# Side-chain substitutions in a minibinder against a Flavobacterium acetyltransferase

The binder covered a surface made largely of loops on the target, a Flavobacterium acetyltransferase of the isoleucine patch superfamily. This surface combined exposed hydrophobic side chains with polar groups and accessible backbone. Every structure and binding outcome described here was computed, and none was measured.

Target sequence: MINNIRNKIFKIDRYLRIPRILYYRAFGMSVGFNSFVSEGYINYPSQVKIGKLSSLNRNFIIEYNCETLVNHSYPINIGNGVFIGACSSFDITLGITIKDSCMIAQGCKFIDHDHGVALGTLMKLQKGVSFPIVLEKDVWLGCNVVVLKGVCIGEGAVVAAGSVVIKSIPAYEIWGGVPAKFIKKRV

Starting binder, 65 residues: MRQITFEEAKELLSPEDLEMVLKEQERNKGNPDPVLAIQTPSPSQEYQIRIFVKGNGEYFLQELR

Co-folded model of the target and the binder:
């Protein structure tokens, strides 16, 4: 009896997603039809778009860390049919686009900027360069993948779990490691 | 934000950064809307700039002062 009750309570989060979506939409987030947004954190919902049939799973963090907000587009732009696993985080100054049908396993991190590292000045006072991150259609990221600034992951590419991607990946290739390197082509 | 020429963009960016901006521009060939390609410190290091690109060869500058 107690485990049956516990299991039912555990599933209640599924029903809380509808009020949560209405809350985010009120603050400017674009959320498409039949998408799911679990418990997580978004600092500026107006900077986030998620398309249709997509999911943001539990304990996600989405931060748009720019002093100037965008009014005419969504710098954090998630397409249709995208699965974003639990504990994924976005630390975005410029922008990220995740196109349709991507599968992002749990714990992935996206960071589109850095700090300057010149000698003679504290690094916290050195602004770095930001470049957008792009995941093309049908990309699969394994668990705990880190994607850094300016990386474009080509259509149908696969990135092995635990990898750190510092270079763009061609379409239909499988990469892995720290830093991620070519493993093989899909066939 | 204001439209700038390719030569103006070239003067604002390192060769490495310009190469990345041109890659983003090529990726967006056929997109009618400006796309944000880079945010970087200005040459003077006093403020940051953003450069937007269109696939047709137009460039736009936003100064983040």

In the starting model, the binder's first strand ran along the target loop from K127 to P132, with a backbone hydrogen bond between binder Q39 and target S130. The second helix lay against target F131, P132, G150 and C152, while the second and third strands reached Y64, T68, T93 and L94. Each design was compared with the working design, the best one found up to that point.

## The arginines of the second strand and second helix

The R50H variant was predicted to be a far worse binder than the starting design. Binder R50 had hydrogen-bonded to target Y64 and the backbone of T93 while resting against L94, and with histidine no reliable complex was obtained. The shorter, mostly uncharged ring probably could not reach both polar partners.

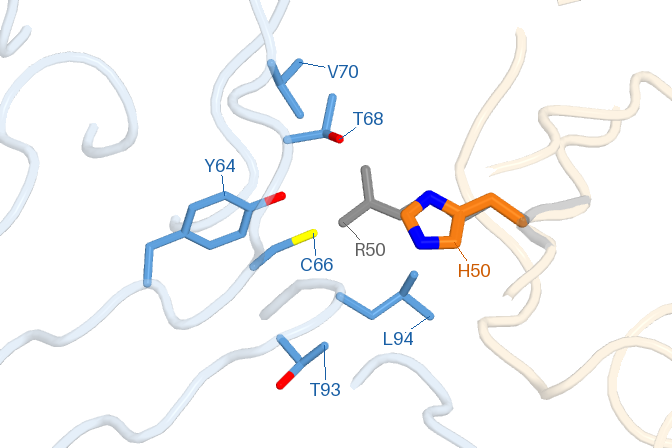
R50H overlaid on the earlier pose near target Y64, T93 and L94, with the old side chain in gray, the new one in orange and target residues in blue. Dashes in these pictures mark polar contacts in a single prediction; the description keeps to bonds found in a majority of the models.

R27S registered as a large loss for predicted binding. Binder R27, on the second helix, had lain against target C152, and the serine variant could not be placed with confidence. Serine presumably lacked the length to cover that patch, although this contact alone hardly explained so large an effect.

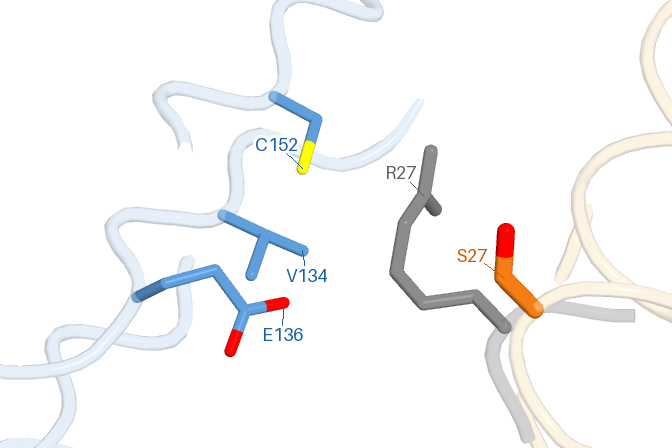
R27S with target V134, E136 and C152.

## The first strand along the V129–F131 stretch

Following A37I/T40E, the binder was expected to hold the target far less tightly. In the first strand, A37 had only grazed target L94, S130, F131 and P132, while T40 had rested on V129. The variant had no dependable binding mode. A branched side chain at 37 or a charge beside the valine could have been responsible, and the design did not separate the two.

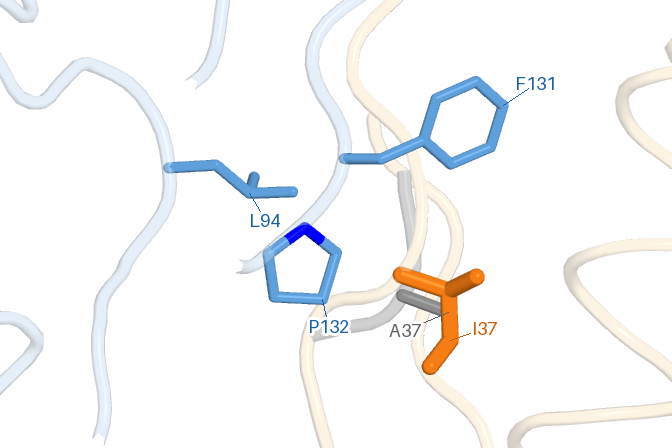
A37I overlaid on the earlier pose, with target L94, F131 and P132.

The I38Y complex was predicted to be far weaker than that of the working design. Binder I38 had fitted against target V129 and F131, whereas the tyrosine variant settled into no clear position. A large ring with a polar tip may have been hard to accommodate there.

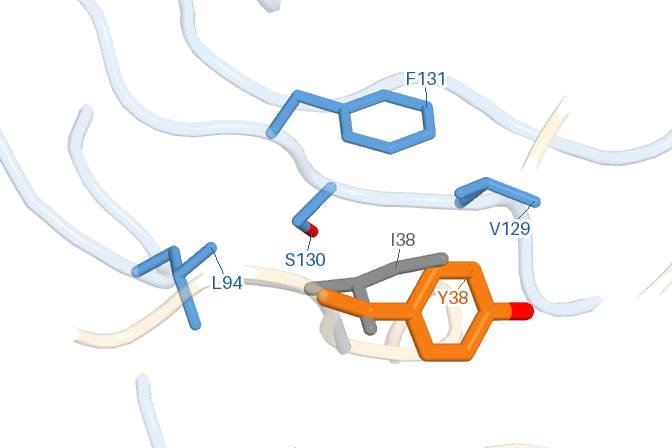
I38Y overlaid on the earlier pose, with target L94, V129, S130 and F131.

With M20Q/I38L in place, modelled engagement of the target was far poorer. Binder M20 had covered target F131 and G150 from the helix, and I38 had met V129 and F131 from the strand. No trustworthy complex emerged. Glutamine added polarity and leucine removed the β-branching that suits a strand, so either could have disturbed the packing around F131.

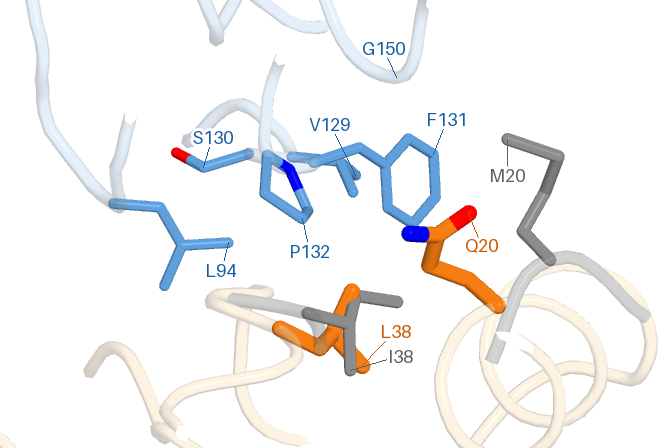
M20Q/I38L with target V129, F131, P132 and G150.

## The contacts at P132 and K127

As a variant of the working design, E24L/Q48D was predicted to be about equally effective. Binder L24 lay against target P132, as the glutamate had. On the second strand, D48 kept the glutamine's contact with target K127 and added a salt bridge to it. An exposed ion pair often gains little over hydration, which may explain the lack of a net benefit, though opposing effects of the two substitutions were also possible. Neither was kept.

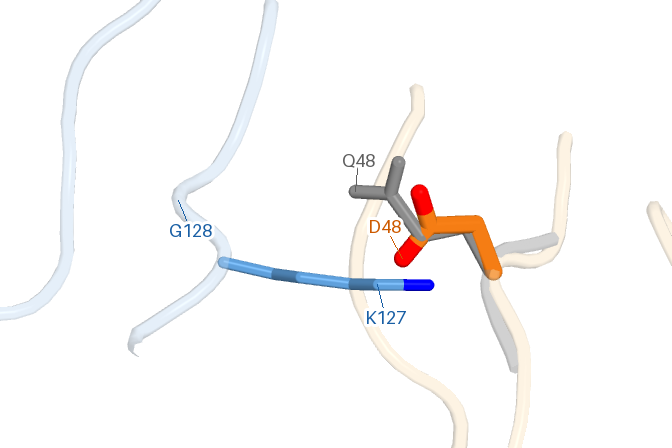
Q48D with target K127 and G128.

The E24I variant was a better predicted binder and became the working design. Isoleucine took over the contact with target P132, plausibly offering the proline ring a more suitable nonpolar partner than glutamate. Elsewhere, binder M20 lost its contact with target G150, and R50 lost its hydrogen bond to the T93 backbone. Because leucine had brought no gain alongside Q48D, hydrophobicity alone was an uncertain explanation, and shape may also have mattered.

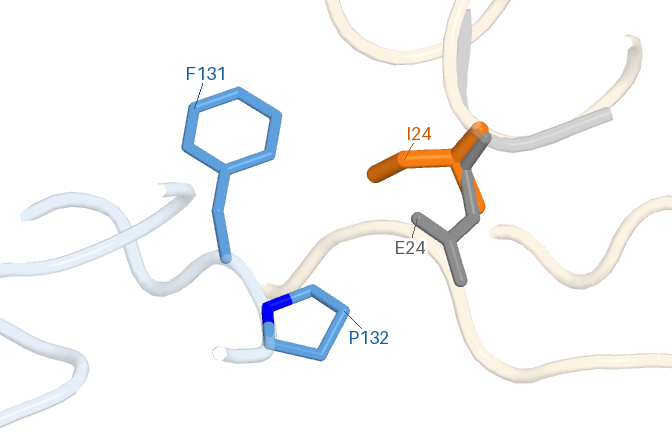
E24I with target F131 and P132.

## The surface around L94 and F131

L36P/I38V amounted to a gain for predicted binding, and both substitutions were carried forward. Binder P36 stayed against target L94, as the leucine had, while V38 kept the contact with F131 and gave up the one with V129. The hydrogen bond from binder R50 to the T93 backbone returned, and binder L64 gained a contact with target T68. The smaller side chains may have let the sheet seat more favorably, but neither could be credited individually.

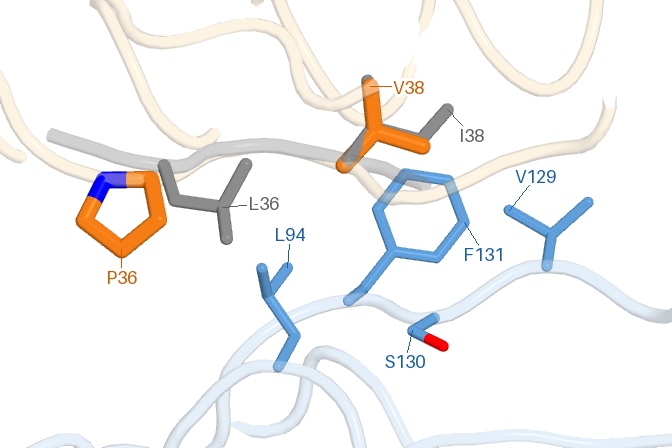
L36P/I38V with target L94, V129, S130 and F131.

After D17N/A37M, the binder was expected to hold the target about as tightly as the working design, which was retained. Binder N17, on the second helix, touched target V129 and F131 just as the aspartate had. M37, like alanine, only skimmed L94, S130, F131 and P132. The charge at 17 therefore seemed dispensable, and position 37 could accept a longer, flexible, uncharged side chain, at least in this pairing.

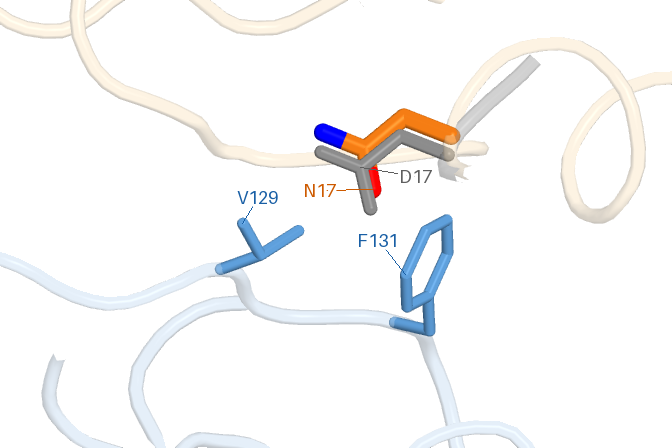
D17N with target V129 and F131.

The R50Y complex was computed to bind less tightly than the working design. Tyrosine kept the contact with target L94 and added one with C66, but lost the hydrogen bonds to Y64 and the T93 backbone. Together with the histidine result, this suggested that a ring could not replace the reach and hydrogen-bond donors of arginine.

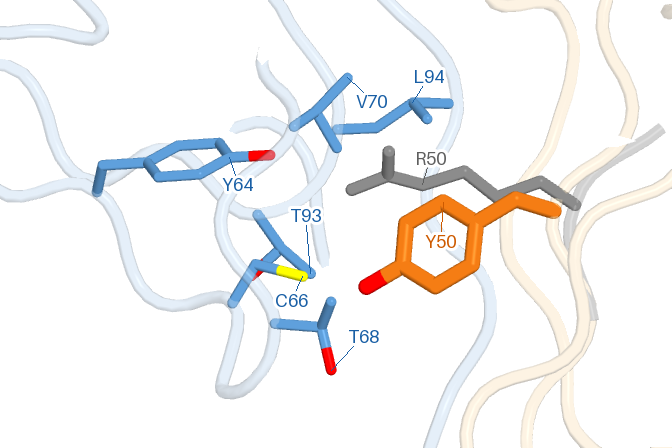
R50Y with target Y64, C66, T93 and L94.

With A37E in place, the target was predicted to be engaged far worse. The alanine had sat at the margin of target L94, S130, F131 and P132, and the glutamate variant gave no credible complex. Since methionine had been tolerated, the likelier cause was a carboxylate in largely nonpolar surroundings rather than length.

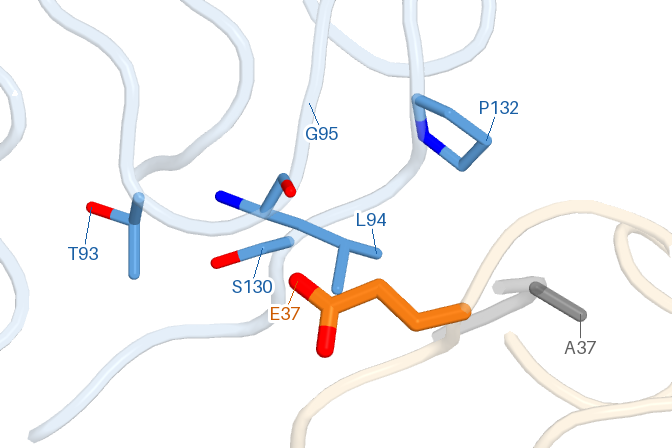
A37E overlaid on the earlier pose, with target T93, L94, S130 and P132.

As a variant of the working design, A37D was a far weaker predicted binder. It too lacked a well-defined position on the target, where alanine had made light contact. The shorter acid fitted the same reading of a poorly solvated charge, and aspartate's low preference for strands may have added to the cost.

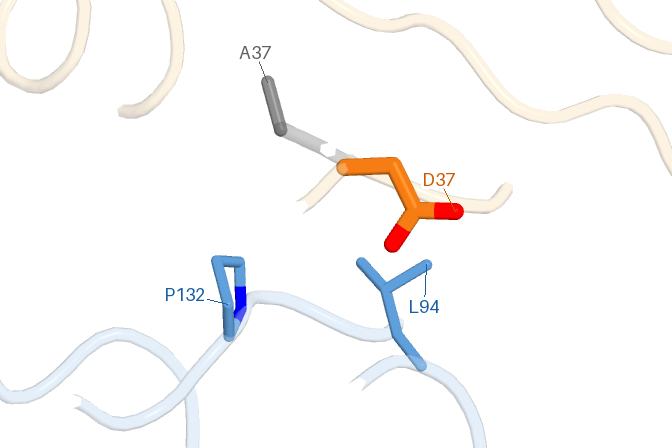
A37D overlaid on the earlier pose, with target L94 and P132.

The V38Y/T40L variant was a worse predicted binder than the working design. Binder Y38 reached target V129 as well as F131, but L40 only brushed G128 and V129, where threonine had packed against the valine. Binder D17 also lost its contact with V129. Tyrosine could thus be accommodated in this background, yet neither design containing Y38 was favored. Here the looser fit at 40 may have shared the cost.

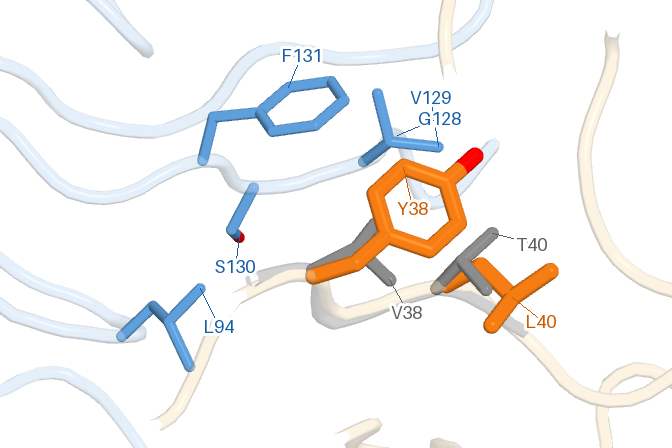
V38Y/T40L with target G128, V129 and F131.

## The third strand beside T68

L64F made little difference to predicted binding and was not kept. Leucine, near the binder's C-terminus, had rested on target T68, and phenylalanine touched both T68 and C66. The position evidently had room for a ring, but the wider contact brought no clear advantage.

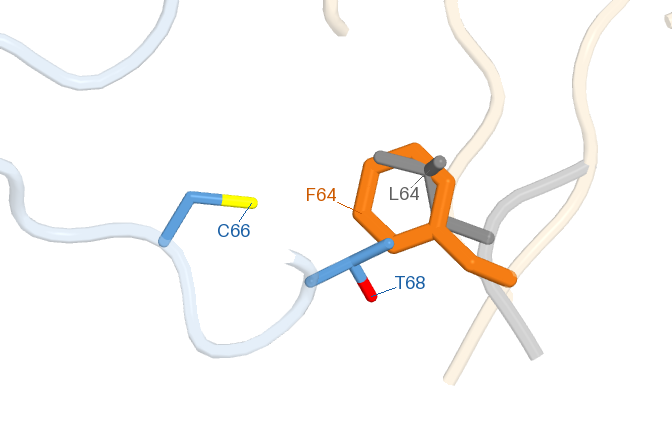
L64F with target C66 and T68.

## The strand and helix around S130

Following A37I/Q39L, the binder was expected to hold the target much less tightly. Binder Q39 had lain against target L94 and made the backbone hydrogen bond to S130, while A37 had made only glancing contacts. The variant could not be positioned reliably. Leucine retains the backbone groups for that bond, so any disruption was presumably indirect. Both designs containing I37 fared very poorly, which cast suspicion on its branched shape, but it was never tested alone.

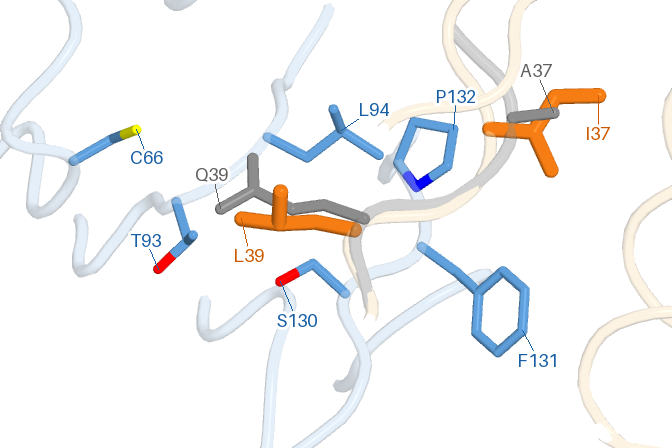
A37I/Q39L overlaid on the earlier pose, with target L94, S130, F131 and P132.

The D17E complex was predicted to bind more tightly than the working design, and the substitution was adopted. Glutamate touched target V129 and F131, as aspartate had, and binder M20 regained its contact with G150. Asparagine, similar in length to aspartate, had changed little alongside A37M. The gain may therefore have come from the extra methylene or from glutamate's greater preference for helices.

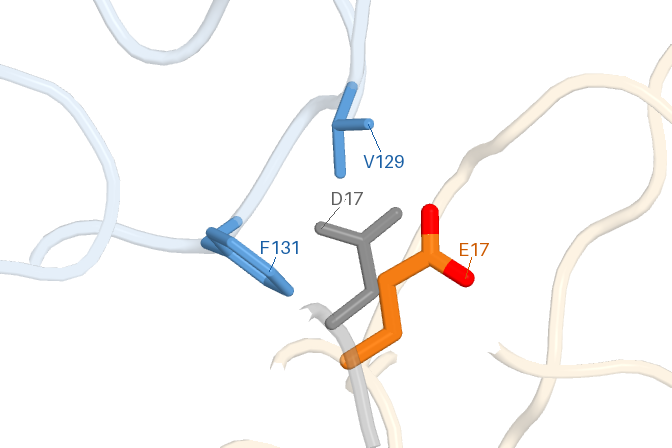
D17E with target V129 and F131.

## What the target favored

The best design carried D17E/E24I/L36P/I38V. It was predicted to bind far better than the starting design, and its interface was modelled with confidence.

Final binder: MRQITFEEAKELLSPEELEMVLKIQERNKGNPDPVPAVQTPSPSQEYQIRIFVKGNGEYFLQELR

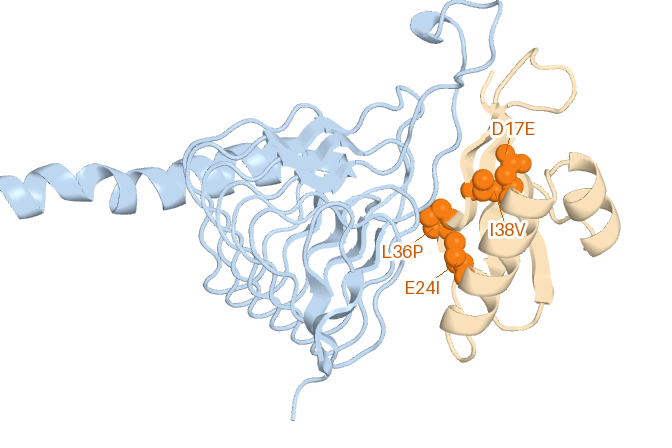
The whole final complex, with the target in pale blue, the binder in pale orange and side chains that differ from the start as orange spheres.

The predictions favored a binder whose first strand hydrogen-bonded to the backbone of target S130 through Q39, with compact side chains around it: P36 on target L94, V38 on F131 and T40 on V129. On the helix, they favored glutamate at 17 against target V129 and F131 and isoleucine at 24 against P132, with M20 retained over F131 and G150. Both arginines appeared important, R27 at target C152 and R50 for its hydrogen bonds to Y64 and the T93 backbone.

The models argued against acids at binder position 37, tyrosine at 38, histidine or tyrosine at 50 and serine at 27. Isoleucine at 37, glutamine at 20, leucine at 38 or 39, and glutamate or leucine at 40 were suspect, though seen only in combinations. Binder positions 48 and 64 seemed permissive, and neither a salt bridge to target K127 nor added contact with C66 came with better predicted binding.